Designing a nanobody against a baseplate assembly protein

An isoleucine juts from a helix of the target, a baseplate assembly protein from Gammaproteobacteria, and all three binding loops (CDRs) of the starting nanobody meet on it.

Target sequence: MHGVDRYSGRVLDDVEHVKQSIKDILTTPIGTRVQLRAYGSRLFEYIDKPMNNENVIQIILASAEAIDTWEPRVKLTRVLPTVSDSGRLNIDVEFTYQPNGKPAQLRGVML

Starting nanobody: EVQLAESGGGLVEPGGSLRLSCAASGRGIRILAMGWGRQAPGKQRELVATILEDGSAFYVDSVKGRFTISRDNAKNTVYLQMNSLKPEDTAVYYCNAIVQDSSGTYALSWGQGTQVTVSS

Predicted starting complex, target first:
């Protein structure tokens, strides 16, 4: 039964679901998910802080830790924080999608 | 862009020691932090240790007291001294670096990894 439900279901569960998962992980403050209090990231500790070298290091480490903990289908290759035109924290992520071994990226995760 | 070259992995008996090295190179980059992560078979990669420009170091709890991270800023090289190794330390160890390029853009990058195997 490989072709019937596999195609439509696997397309929906592929890289696009992983990108949605990464966005959800980064934008969910730890402690706010009712049935899983450890889920999310600590990025919200840094939103109102200046984008200096010390805070950038923490932003990058927080992003990598959260994704590595909660998204097993991803192997991170790069994390790139920037500040948007409006002054908001933006996170771009590059990764390998482990089920197929292909590179992928997610841009524009705004906090 | 930064290039990361890990070395020093190998096979060691429980209780033994290994020293990992990672050299960073690249044009027009400032290395803000270097560190190590590891991925055991069937597990997620975890951050293990990070060292900042000023020598401040951070460790995951499972390696505190056994692993020591250090850096040689003149050579842009980070070291991980691993003592009292246990079978659960078996993993691929990946060097990482947080860099700022000449345009001011920040990025974390990972190396290709070096295998550490601890077996009796």

That residue is target Ile57, with each chain numbered sequentially rather than by an antibody scheme. Nearby, the binder's CDR3 pairs with a target strand at Val79. All structures here are modeled, and every verdict on binding is a prediction drawn from them, not a measurement. Each trial mutates the best binder so far, called the template.

What happens on changing alanine 33 to tryptophan, isoleucine 98 to serine and alanine 107 to valine? Ala33 grazes target Ile57, Ile98 rests on target Ile57, Ile60 and Leu61, and Ala107 meets target Leu80.

Result: The set is computed to be strongly unfavorable, and no reliable pose emerges. Serine may strip a nonpolar patch of its cover, or tryptophan may crowd it.

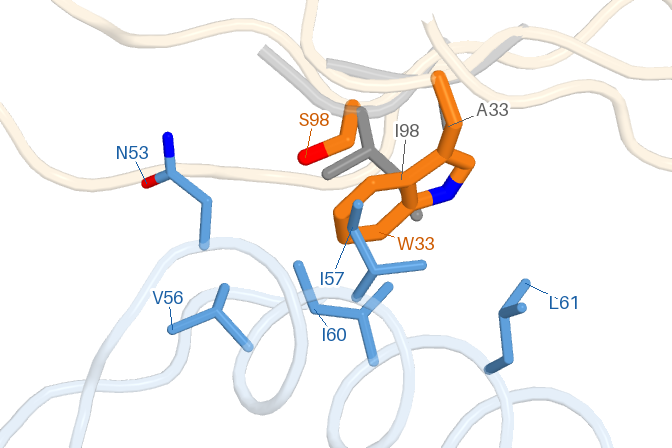
Isoleucine 98 to serine and alanine 33 to tryptophan, overlaid on the template's pose, with old side chains gray, new ones orange, and target residues, including Ile57 and Leu61, blue. Here and below, any dashes link polar atoms that lie close in one sampled model; the description keeps to bonds found in a majority of the models.

How about tyrosine 106 to glycine, leucine 108 to histidine and serine 109 to alanine? Tyr106 hydrogen-bonds to target Asn53 and touches Val56 and Pro81. Leu108 lies against target Ile60 and Val79, while Ser109 skims target Thr77 and Arg78.

Result: This is expected to reduce affinity sharply. The binder cannot be placed with confidence, plausibly because two large packing groups go at once.

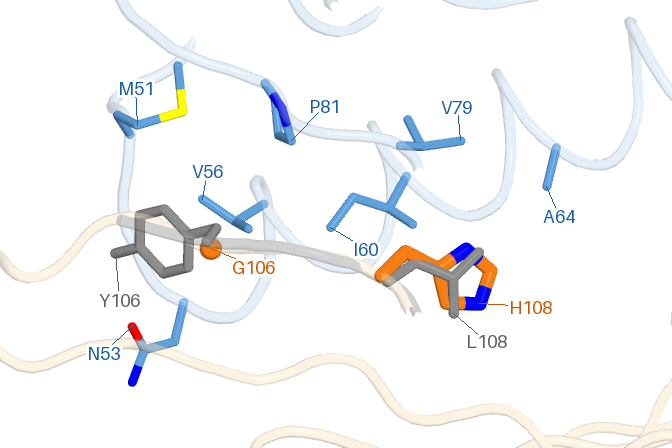
Leucine 108 to histidine and tyrosine 106 to glycine, near target Asn53, Ile60 and Val79.

Does one carbon matter? This trial changes isoleucine 98 to valine, over target Ile57, Ile60 and Leu61.

Result: The mutation is predicted to be harmful. Valine keeps both target isoleucines but loses Leu61, suggesting that reach counts here. Binder Gln44 also loses a hydrogen bond to the backbone of target Asp68.

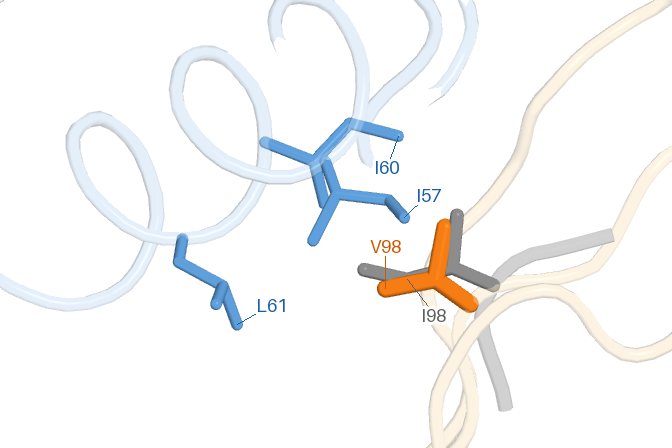
Isoleucine 98 to valine, beside target Ile57, Ile60 and Leu61.

What if isoleucine 98 to valine comes with leucine 52 to isoleucine and tyrosine 106 to arginine? Leu52 touches target Ile57, and Tyr106 bonds to target Asn53.

Result: Predicted affinity is essentially unchanged, and the template stays. Ile52 still meets target Ile57, while Val98 holds only Ile60. Arg106 hydrogen-bonds to target Asn53 and the Met51 backbone, perhaps offsetting the valine's cost.

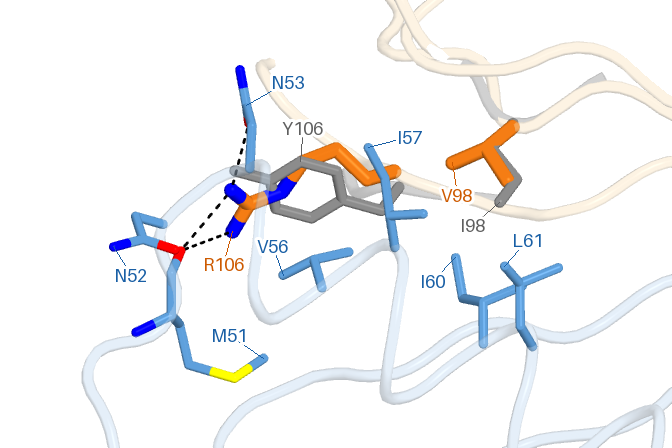
Tyrosine 106 to arginine and isoleucine 98 to valine, near target Met51, Asn53 and Ile60.

Binder Leu108 contacts target Ile60 and Val79 and pairs with the Val79 backbone. What follows from changing leucine 108 to methionine?

Result: The mutation is computed to be favorable and enters the template. Met108 keeps the Ile60 contact and the backbone bond, and binder Trp110 gains contact with target Ala64, Leu76 and Arg78. An unbranched, flexible side chain may leave the tryptophan room to settle.

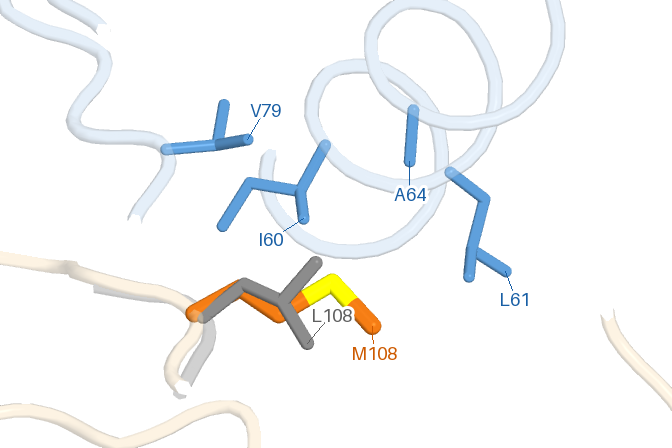
Leucine 108 to methionine, among target Ile60, Ala64 and Val79.

What do you expect from leucine 32 to asparagine, tyrosine 106 to leucine and serine 109 to asparagine? Leu32 touches target Asn53 and Ile57, Tyr106 now spans target Met51, Asn53, Val56 and Pro81, and Ser109 hardly reaches the strand.

Result: Together they are expected to reduce affinity. Asn32 retains only target Ile57, and Leu106 retains Asn53 and Val56 without the hydrogen bond. Either loss could be responsible.

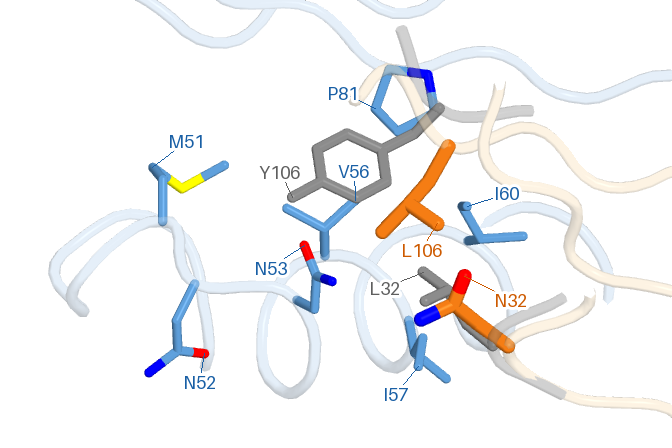
Tyrosine 106 to leucine and leucine 32 to asparagine, around target Asn53, Val56 and Ile57.

And isoleucine 29 to valine, tyrosine 106 to asparagine and alanine 107 to tyrosine? Ile29 has no lasting contact, Tyr106 bonds to target Asn53, and Ala107 sits on target Arg78 and Leu80.

Result: The trio is predicted to be helpful and is carried forward. Asn106 touches only target Val56, but binder Gln100 now bonds to Asn53. Tyr107 may cover target Arg78 and Leu80 more fully than alanine can, though this trial does not isolate its share.

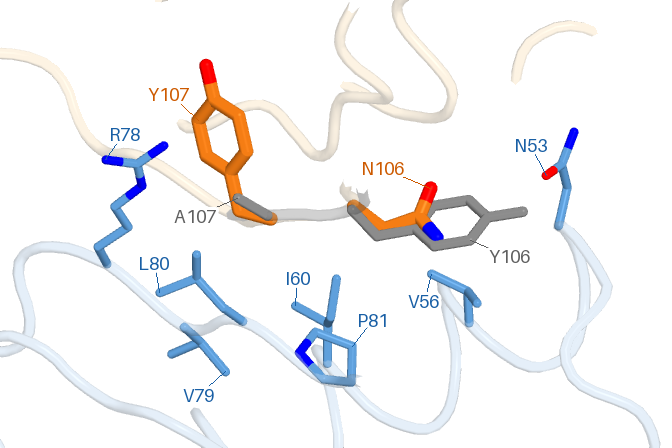
Tyrosine 106 to asparagine and alanine 107 to tyrosine, by target Val56, Arg78 and Leu80.

With that ring lying on target Arg78 and Leu80, what does tyrosine 107 to asparagine do?

Result: It is computed to be strongly unfavorable, despite a new salt bridge from binder Arg45 to target Asp68. Asn107 loses target Leu80, and a short polar group probably covers this surface poorly.

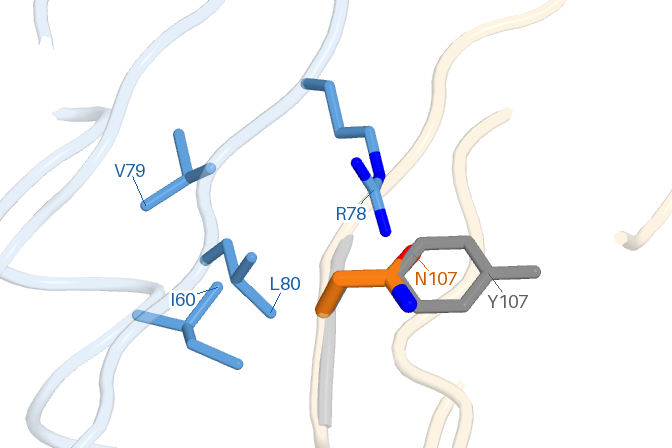
Tyrosine 107 to asparagine, facing target Arg78 and Leu80.

Binder Leu32, Leu52 and Ile98 all touch target Ile57. What comes of leucine 32 to isoleucine, leucine 52 to glycine and isoleucine 98 to proline?

Result: The combination is predicted to be very harmful, leaving no trustworthy pose. Glycine removes a side chain and proline constrains the backbone, so both packing and loop shape may suffer.

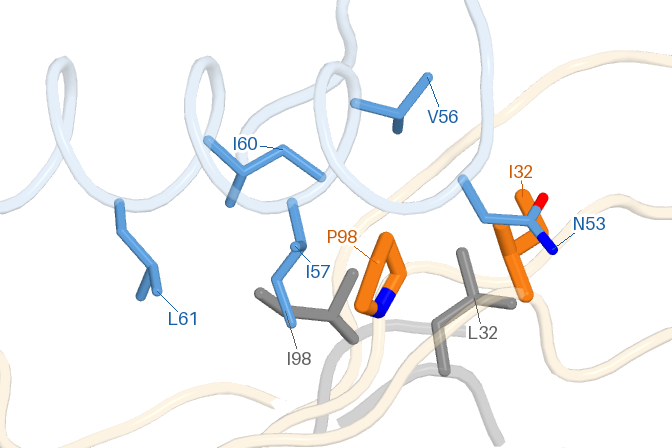
Isoleucine 98 to proline and leucine 32 to isoleucine, around target Ile57.

How does the template respond to alanine 33 to isoleucine, tyrosine 107 to glutamate and methionine 108 to leucine? Ala33 brushes target Ile57, Tyr107 covers target Arg78 and Leu80, and Met108 meets target Ile60 and the Val79 backbone.

Result: These are expected to reduce affinity greatly, and the pose is too uncertain to read. Glutamate might seem a partner for Arg78, but probably suits Leu80 badly, and leucine undoes an earlier gain.

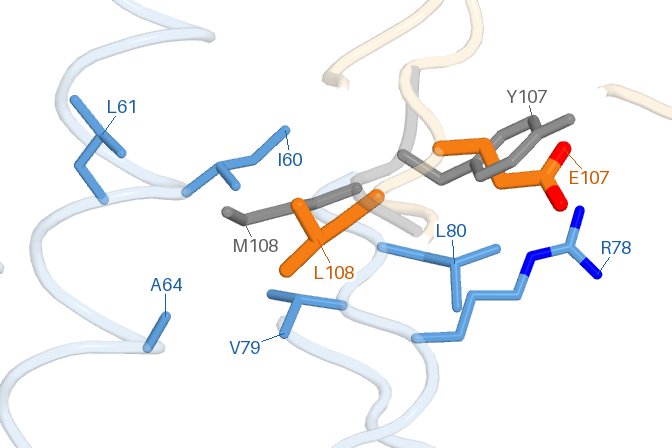
Methionine 108 to leucine and tyrosine 107 to glutamate, overlaid on the template's pose near target Ile60, Arg78 and Leu80.

What about leucine 32 to tyrosine, where CDR1 leans on target Asn53 and Ile57?

Result: The swap is computed to be unfavorable. Tyr32 keeps both contacts and hydrogen-bonds to Asn53, but binder Gln100 loses its own bond there. The bulkier residue seems merely to trade one bond for another.

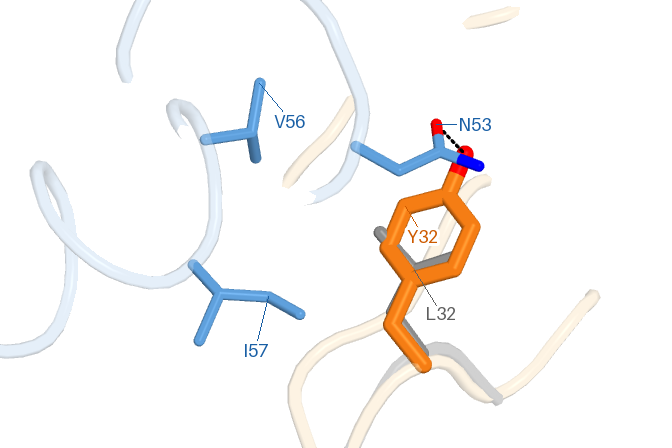
Leucine 32 to tyrosine, against target Asn53 and Ile57.

Where do leucine 52 to glutamate, tyrosine 107 to asparagine and serine 109 to threonine lead? Leu52 contacts target Ile57, Tyr107 covers target Arg78 and Leu80, and Ser109 grazes target Thr77.

Result: They are predicted to be harmful. All three positions keep their partners, but a charge beside Ile57 and a small amide over Leu80 are probably poor matches. The contacts do not explain why the penalty is milder than with Asn107 alone.

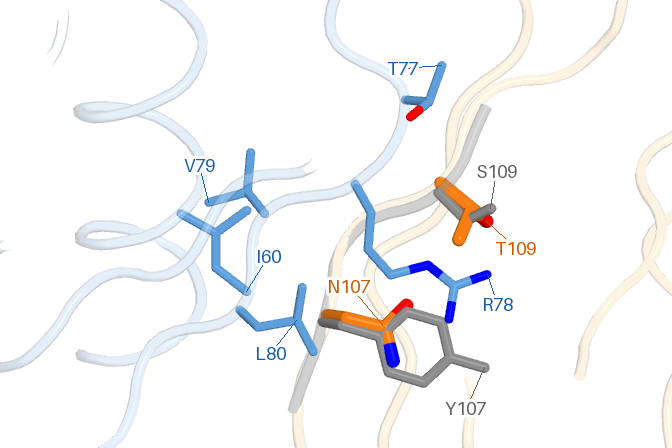
Tyrosine 107 to asparagine and serine 109 to threonine, along target Thr77, Arg78 and Leu80.

What of alanine 33 to leucine, phenylalanine 58 to lysine and valine 99 to isoleucine? Ala33 just reaches target Ile57, and the other two make no persistent contact.

Result: This set is expected to enhance affinity and becomes the template. Binder Leu33 and Met108 now both reach target Leu61, and binder Arg45 forms a salt bridge with target Asp68, while Leu52 eases off target Ile57. Better burial of Leu61 is a likely reason, though Lys58 and Ile99 could contribute indirectly.

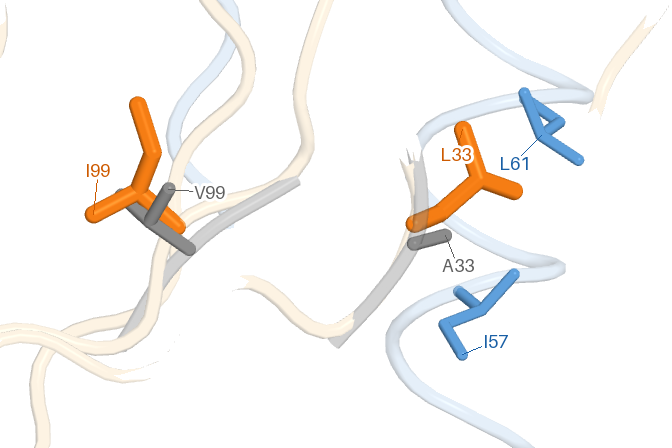
Alanine 33 to leucine and valine 99 to isoleucine, with target Ile57 and Leu61.

Does the position of a branch matter? Consider leucine 32 to isoleucine alone, against target Asn53 and Ile57.

Result: The change is computed to be unfavorable. Ile32 keeps both partners, yet binder Ile98 loses target Leu61. Branching nearer the backbone may shift the neighboring loop.

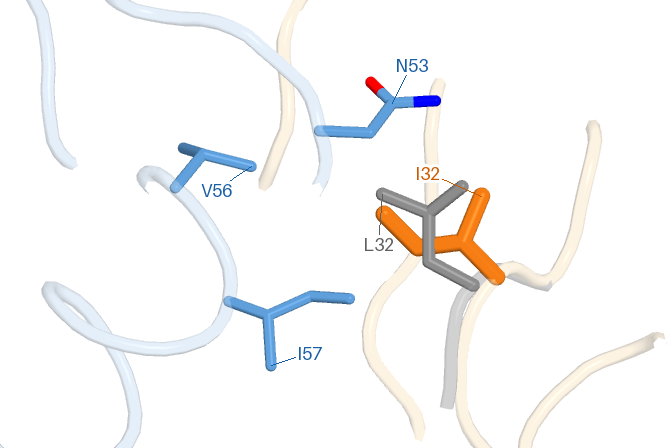
Leucine 32 to isoleucine, next to target Asn53 and Ile57.

What would you predict for arginine 30 to lysine, leucine 52 to tyrosine and glutamine 100 to methionine? Arg30 skims target Asn53, Leu52 skims target Ile57, and Gln100 hydrogen-bonds to Asn53.

Result: The mutations are predicted to be very harmful, although Tyr52 bonds to target Gln58 and binder Asn106 to target Asn53. Lys30 makes no stable contact, and Met100 loses the glutamine's bond, which may explain part of the drop.

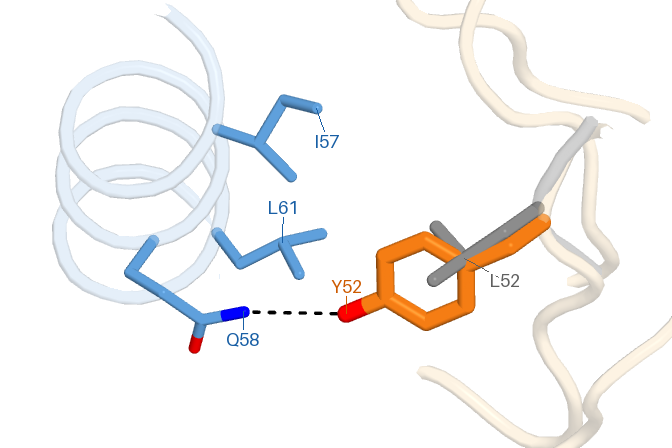
Leucine 52 to tyrosine, near target Ile57, Gln58 and Leu61.

How does a flexible chain compare with a ring over target Arg78 and Leu80, as in tyrosine 107 to methionine?

Result: Methionine is expected to reduce affinity. It touches the same two residues, so the difference may lie in the ring's broad, rigid face.

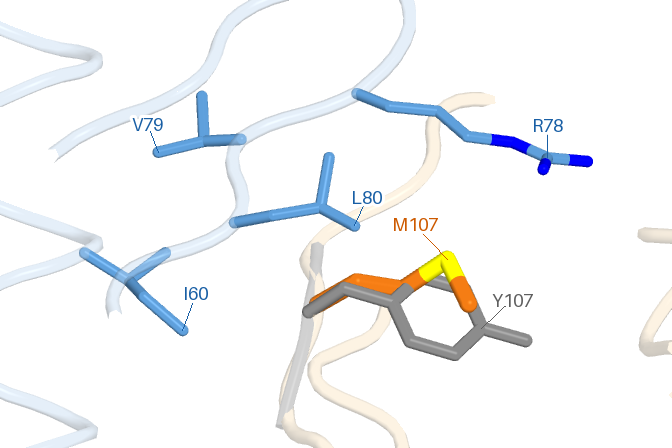
Tyrosine 107 to methionine, over target Arg78 and Leu80.

What happens with leucine 32 to alanine, leucine 33 to phenylalanine and tyrosine 107 to phenylalanine? Leu32 touches target Asn53 and Ile57, Leu33 meets target Leu61, and Tyr107 covers target Arg78 and Leu80.

Result: This is computed to be strongly unfavorable. Both phenylalanines keep their predecessors' partners, but Ala32 scarcely reaches target Ile57, and binder Met108 loses target Leu61. Thinner packing on the helix is a plausible cause.

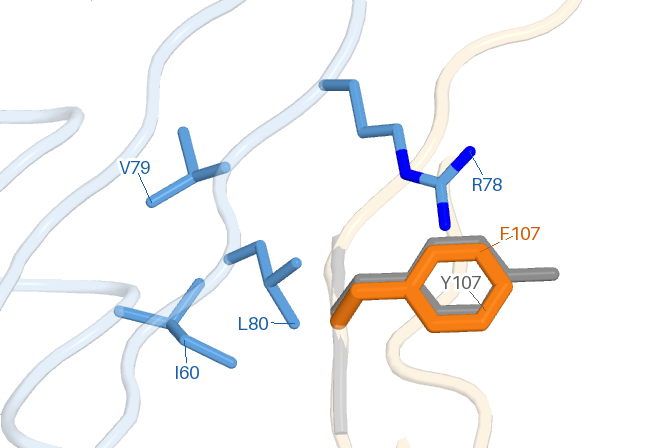
Tyrosine 107 to phenylalanine, beside target Arg78 and Leu80.

The best design overall carries Val29, Leu33, Lys58, Ile99, Asn106, Tyr107 and Met108. Its interface is modeled with confidence, and it is predicted to bind far better than the starting nanobody.

Final nanobody: EVQLAESGGGLVEPGGSLRLSCAASGRGVRILLMGWGRQAPGKQRELVATILEDGSAKYVDSVKGRFTISRDNAKNTVYLQMNSLKPEDTAVYYCNAIIQDSSGTNYMSWGQGTQVTVSS

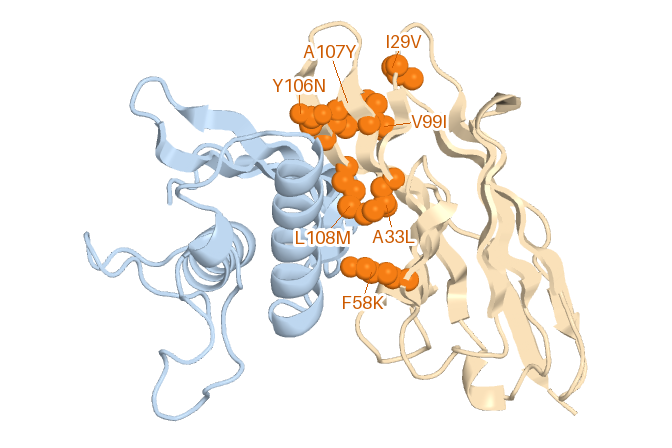
The whole final complex, with the target pale blue, the binder pale orange and side chains that differ from the start as orange spheres.

So what does this target want? The predictions favor well-fitted nonpolar side chains over its helical patch of Ile57, Ile60 and Leu61, supplied by binder Leu32, Leu33, Ile98 and Met108. Along the target strand, they favor a tyrosine at binder position 107 across Arg78 and Leu80, backbone pairing with Val79, and binder Trp110 packed alongside. Polar contacts line the edges, where binder Gln100 meets target Asn53, and framework residues Gln44, Arg45 and Tyr94 engage target Thr69, Asp68 and Lys75, respectively.

The predictions argue against shortening binder Ile98, reshaping Leu32 or giving up the ring at 107, while position 106 can change in the right company. They also caution that a new hydrogen bond or salt bridge need not repay the loss of close nonpolar packing.